Biochemist: The target is an armadillo repeat-containing domain-containing protein from Neobatrachia.

Target sequence: MSVTNNYHDYLEDYIPCFFTLLVDGEEATKVHTLKVLVNLSANPSMTLVLLSSKAPSSLTNLFGSNTNREILIRALTFAANLSENLDRQQHSNGQRHYEDYSLYAFLFRDKTMFQRNLVALLQHPDKDIKEHVARLVCPQKLN

Starting binder sequence: MSFREFKEEFRKLIEELEEAKKNGDDDKAERVIKKAIDLIKEFFPEVQEDDDNDDGGGGHDDDDEDAIEYFMEALAMMLELFFNVV

Structural biologist: All the structures and binding changes here are computed predictions, not measurements.

Biochemist: Glu65, in the binder's third helix, sits near the like charge of target Glu26. Is Glu65Gln predicted to engage the target more strongly?

Structural biologist: No, about as strongly, so the starting design remains our template, the best design so far. Gln65 only grazes Glu26, while binder Leu79 gains target Leu11 and binder Ile37 loses target Tyr7. The charge repulsion apparently costs little.

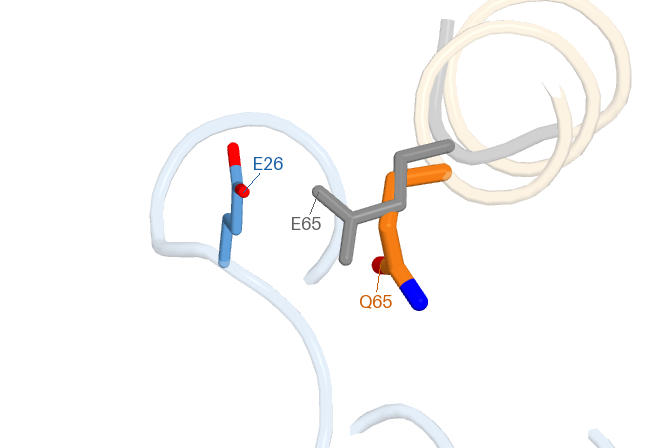
Glu65Gln beside Glu26, with the old side chain gray, the new one orange and target residues blue. In every panel, a dashed line is a polar contact in that particular model; the text counts only contacts that most of the models share.

Biochemist: Phe71, in the same helix, has no steady target contact. Does Phe71Leu leave the target more firmly bound in the model?

Structural biologist: Yes, more firmly, and this becomes the template. Leu71 has no steady contact either, but binder Phe44 now rests against target Tyr14 and Cys17. The smaller side chain may help indirectly by letting its neighbors settle.

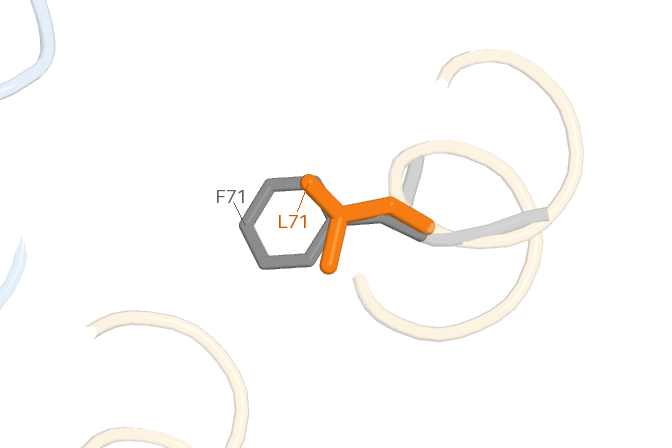
Phe71Leu, with no target residue close enough to be drawn.

Biochemist: Leu75, also in the third helix, packs against target Leu11, Phe18 and Val36. Does Leu75Phe reduce the predicted hold?

Structural biologist: Yes, greatly, and we keep the template. The variant has no reliable bound arrangement. This hydrophobic patch probably fits a branched leucine closely and cannot accommodate a rigid ring.

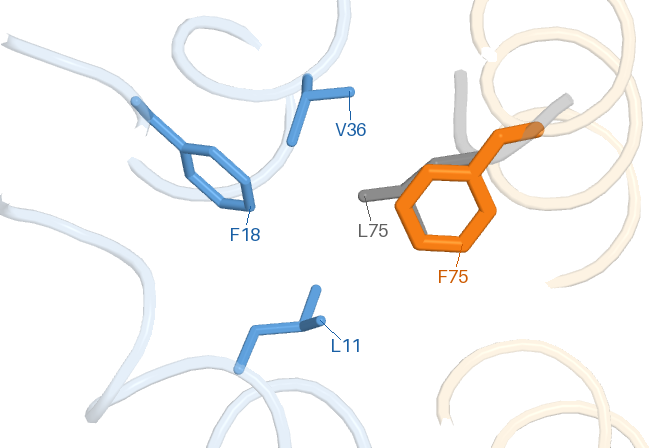
Leu75Phe laid onto the template's pose, with target Leu11, Phe18 and Val36.

Biochemist: Nearby Met72 reaches target Phe18, Leu21, His32, Thr33 and Val36. How would Met72Ala change the modelled engagement?

Structural biologist: It weakens it, so the template stands. Ala72 keeps only Thr33, and the binder shifts. Its Glu69 meets target Thr29, its Leu71 meets Phe18, and its Phe44 trades Cys17 for a backbone hydrogen bond to Tyr14. In this setting, those gains seem not to replace methionine's long, flexible reach.

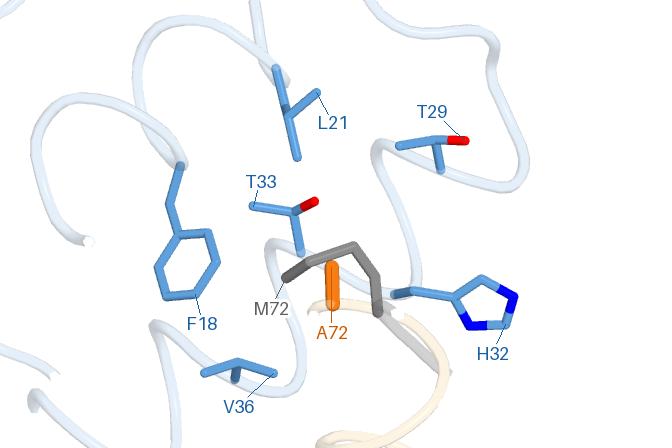
Met72Ala among target Phe18, Leu21, Thr29, His32, Thr33 and Val36.

Biochemist: Ile37, in the second helix, touches target Tyr7 and Tyr10, Glu65 is near Glu26, and Leu75 occupies its hydrophobic patch. Do Ile37Tyr, Glu65Asn and Leu75Trp together do anything to predicted binding?

Structural biologist: Yes, they weaken it sharply and are dropped. No dependable complex emerges. Crowding by tryptophan would fit the Leu75Phe result, but the mutations cannot be judged separately.

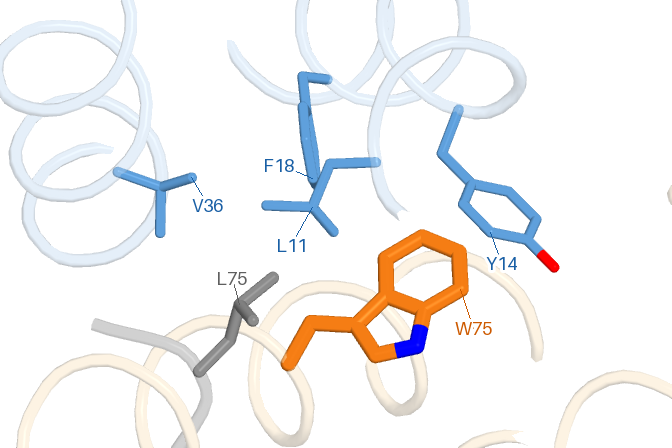
Leu75Trp with target Leu11, Tyr14, Phe18 and Val36.

Biochemist: Back at Glu65, next to target Glu26, is the Glu65Asp variant expected to be a stronger binder?

Structural biologist: No, it is predicted to bind about as well, and the template is unchanged. Asp65 touches Glu26 and keeps the like charge. Since neither shortening nor neutralizing the side chain matters much, this position looks peripheral.

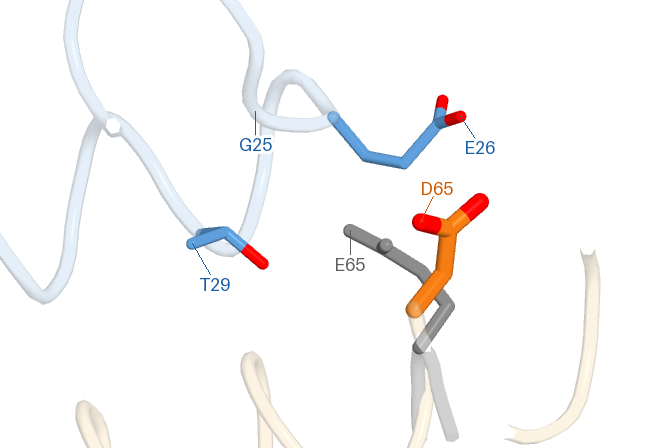
Glu65Asp near target Gly25, Glu26 and Thr29.

Biochemist: Second-helix Ile33 touches target Tyr7, third-helix Ile68 touches Leu21, and Met72 spans the surface around Thr33. Will Ile33Phe, Ile68Tyr and Met72Ala let the modelled binder engage more strongly?

Structural biologist: Yes, far more strongly, and all three enter the template. Phe33 stays on Tyr7, Tyr68 lies against Cys17, and Ala72 touches Thr33. The binder shifts, bringing its Ile40 to target Tyr14, its Glu69 to Thr29 and its Ala76 to His32, while its Phe44 leaves Cys17.

Met72Ala alone was unfavorable, so context matters. Perhaps the small alanine permits a placement that the new rings support, though no mutation can be credited individually.

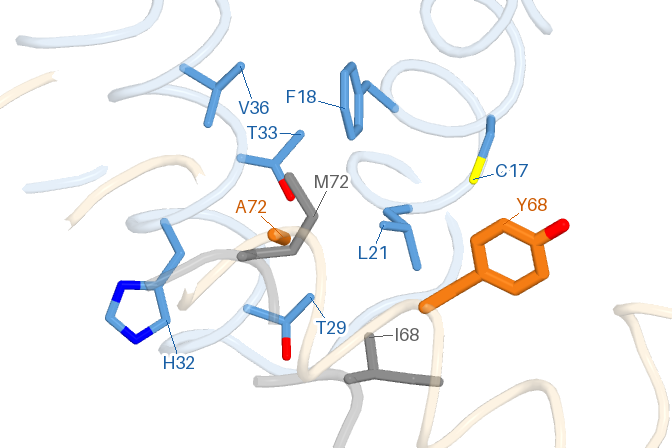
Met72Ala and Ile68Tyr with target Cys17, Phe18, Leu21, Thr29, His32, Thr33 and Val36.

Biochemist: Phe83, late in the third helix, contacts target Met1 and His8. Is the target predicted to be held more firmly with Phe83Trp?

Structural biologist: No, much less firmly, so phenylalanine stays. Trp83 touches Met1 and Thr4 but leaves His8, and binder Phe82 loses target Tyr7. Despite contacts gained by binder Ile37 and Leu71, the larger ring probably unsettles this end of the helix.

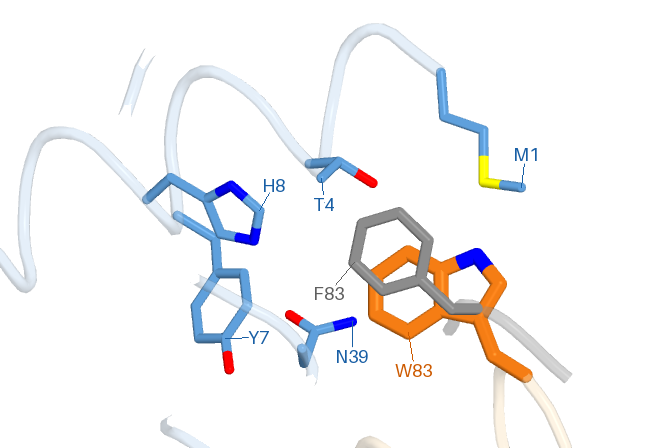
Phe83Trp near target Met1, Thr4, Tyr7, His8 and Asn39.

Biochemist: Leu75 now rests on target Leu11 and Phe18. Does Leu75Glu loosen the computed hold?

Structural biologist: Yes, severely, and leucine is retained. The model cannot place the binder with confidence. Burying a carboxylate against nonpolar side chains likely sacrifices its hydration with nothing in return, so this site seems to need both the right shape and hydrophobicity.

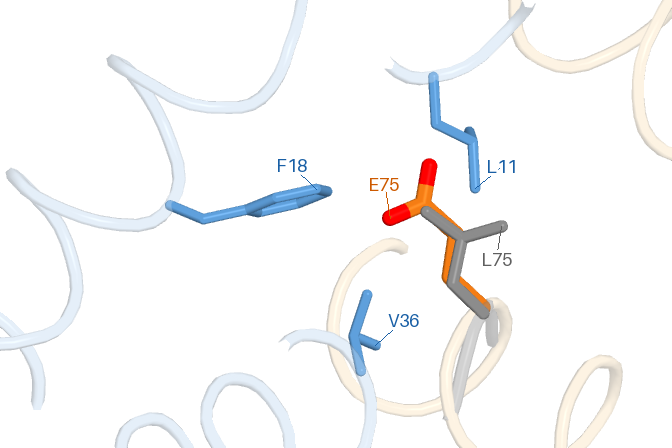
Leu75Glu laid onto the template's pose, with target Leu11, Phe18 and Val36.

Biochemist: Glu46, in a binder loop, touches the like-charged target Asp13. Glu69 touches Thr29, and Leu71 brushes Tyr14. What do Glu46Asp, Glu69Gln and Leu71Phe do to predicted engagement?

Structural biologist: They weaken it greatly, and none is kept. There is no trustworthy pose to inspect. Restoring Phe71 reverses an earlier gain and may contribute, but the other mutations could too.

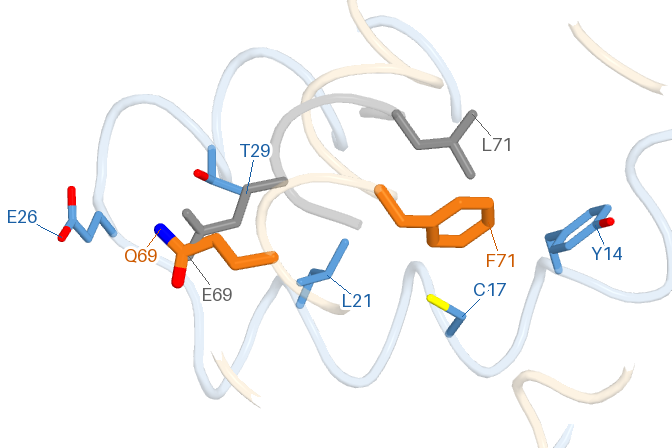
Glu69Gln and Leu71Phe with target Tyr14, Cys17, Leu21, Glu26 and Thr29.

Biochemist: Leu71 makes only that glancing contact with target Tyr14. Does Leu71Gln affect modelled binding at all?

Structural biologist: Yes, it weakens it drastically, so Leu71 stays. No convincing complex forms in the model, which such a light contact doesn't explain. With leucine outperforming both phenylalanine and glutamine, I suspect a medium-sized hydrophobic residue here supports the binder's own packing.

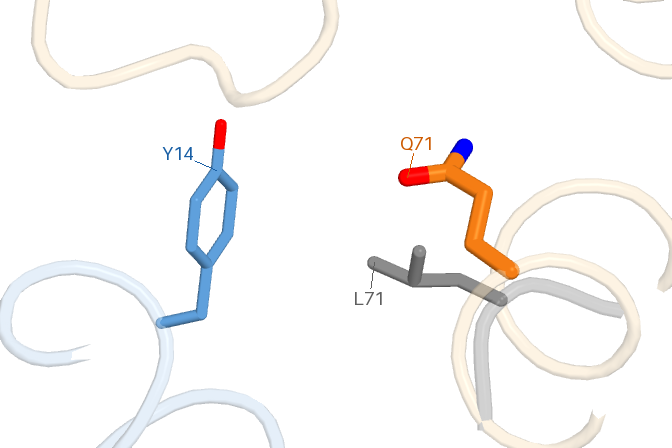
Leu71Gln laid onto the template's pose, beside target Tyr14.

Biochemist: Lys34, in the second helix, has no lasting target contact. Is Lys34Phe predicted to make a stronger binder?

Structural biologist: Yes, much stronger, and it becomes the template. Phe34 packs against target Tyr7 and Tyr10. Their aromatic faces likely suit another ring better than a flexible, charged lysine, turning an unused position into part of the interface.

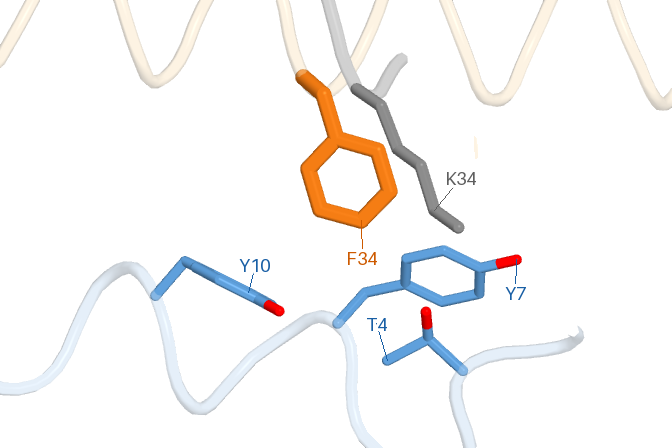
Lys34Phe with target Thr4, Tyr7 and Tyr10.

Biochemist: A helical turn earlier, Glu30 touches target Tyr7 and hydrogen-bonds to it. Should we expect stronger engagement from Glu30Ile?

Structural biologist: No, the prediction is far weaker, and Glu30 stays. The binder's position becomes uncertain. Isoleucine's side chain cannot accept a hydrogen bond, so Tyr7 seems to want a polar partner as well as rings around it.

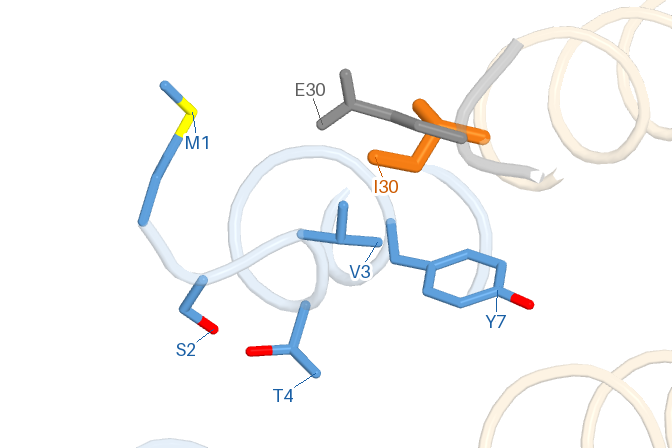
Glu30Ile near target Met1, Ser2, Val3, Thr4 and Tyr7.

Biochemist: Ile37 now contacts target Tyr10 and Leu11, Glu65 skims Asp24, and third-helix Glu73 touches His32. Do Ile37Met, Glu65Gln and Glu73Lys give a firmer predicted grip than the template's?

Structural biologist: No, a much looser one, so they are set aside. Met37 and Lys73 keep the same partners, and Gln65 grazes Leu21, Asp24 and Gly25. Binder Lys41 gains target Tyr10, while binder Ile40 loses Tyr14. These modest changes don't explain so large a drop. Glu65Gln was neutral on the starting design, which casts suspicion on the other two without settling it.

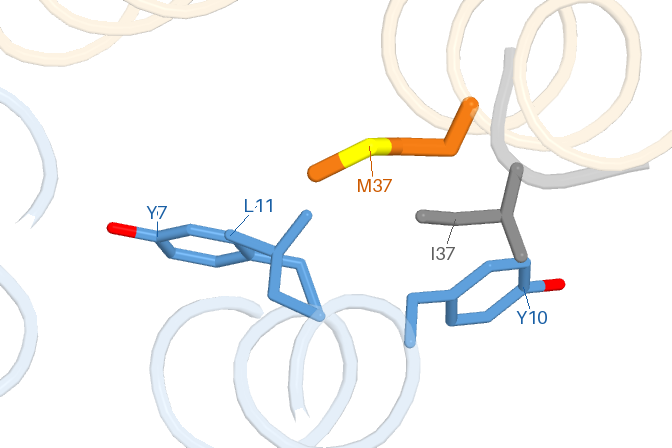
Ile37Met with target Tyr7, Tyr10 and Leu11.

Biochemist: In this template, Phe83 lies against target Tyr7 and His8. Does Phe83Tyr reduce the modelled hold?

Structural biologist: Yes, by a lot, and the template stands. Tyr83 loses His8 and merely brushes Asn5, Tyr7 and Asn39. Binder Lys41 gains a hydrogen bond to the backbone of target Tyr10, and binder Val85 reaches Asn39, but evidently neither compensates. As with tryptophan, a larger ring bearing a polar group seems to fit poorly.

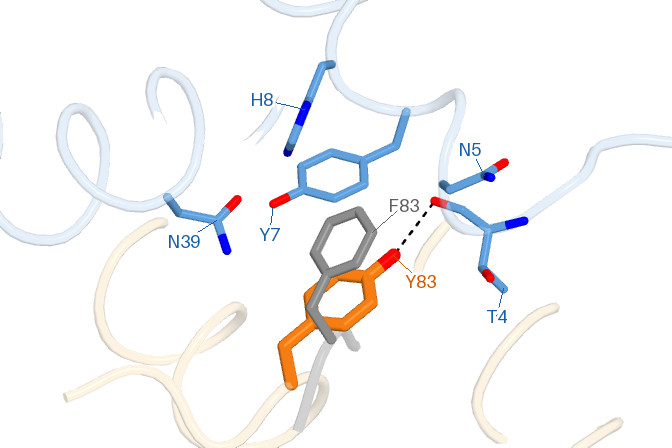
Phe83Tyr near target Thr4, Asn5, Tyr7, His8 and Asn39.

Biochemist: Val86, at the binder's tail, makes no steady target contact. How does Val86Gln alter predicted engagement?

Structural biologist: It leaves it essentially unchanged, and we keep valine. Gln86 finds no steady partner either, so the tail probably lies outside the interface.

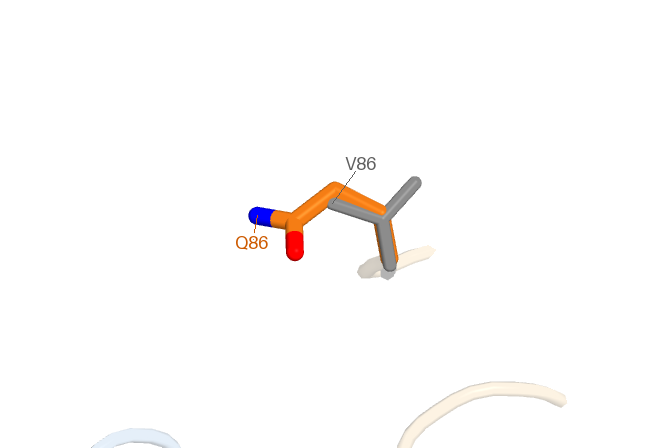
Val86Gln, with no target residue near enough to be drawn.

Biochemist: Phe82, in the third helix, packs against target Tyr7. Does Phe82Leu make any difference to computed binding?

Structural biologist: Yes, it weakens it, so Phe82 stays. Leu82 still touches Tyr7, but binder Glu30 loses its hydrogen bond to that tyrosine, and binder Ile37 loses target Leu11. The broad ring may help hold the surrounding contacts in register.

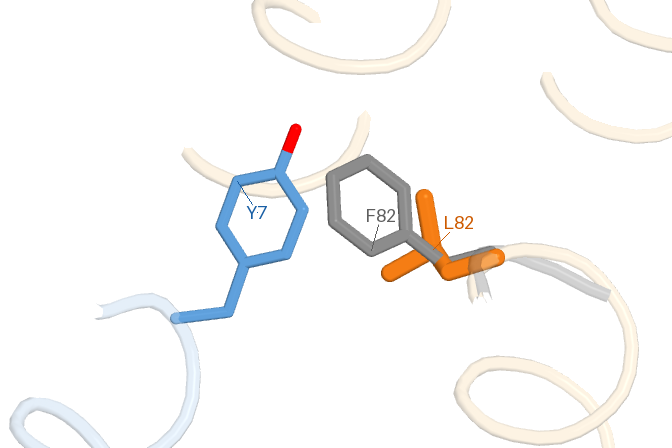
Phe82Leu beside target Tyr7.

Biochemist: Which design is best overall?

Structural biologist: The one carrying Ile33Phe, Lys34Phe, Ile68Tyr, Phe71Leu and Met72Ala. It has a confidently modelled interface and is predicted to bind far better than the start.

Final binder sequence: MSFREFKEEFRKLIEELEEAKKNGDDDKAERVFFKAIDLIKEFFPEVQEDDDNDDGGGGHDDDDEDAYEYLAEALAMMLELFFNVV

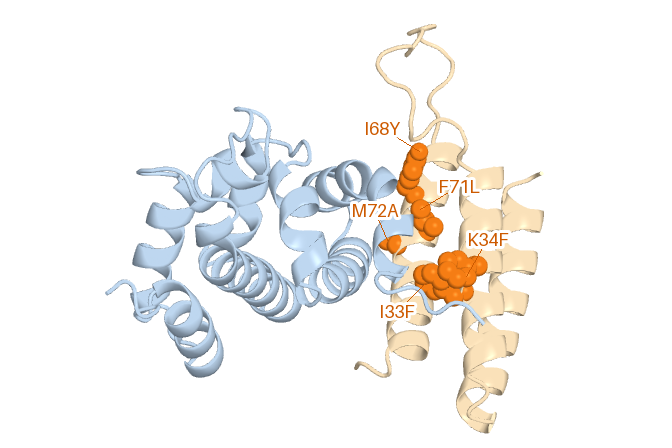
The final complex, with the target pale blue, the binder pale orange and side chains that differ from the start as orange spheres.

Biochemist: What does this target want from a binder?

Structural biologist: The predictions favor two helices covering its largely aromatic and hydrophobic helical face. Around target Tyr7, they favor phenylalanines at binder positions 33, 34, 82 and 83, plus a hydrogen bond from Glu30. Phe34 also covers target Tyr10.

In the middle, they favor aliphatic residues, especially binder Leu75 against target Leu11 and Phe18, and Leu71 beside Phe18. Binder Ile37, Ile40 and Leu79 extend that surface, though none was varied alone. Binder Tyr68 covers target Cys17 and Leu21, while Ala72 sits against His32 and Thr33, but that alanine is favored only in company with Phe33 and Tyr68. Binder Glu80 adds a salt bridge to target Lys35, of untested value.

The predictions argue against rings or charge at binder position 75, phenylalanine or glutamine at 71, larger rings at 83, and giving up the ring at 82 or the hydrogen bond at 30. Positions 65 and 86 appear to offer little either way.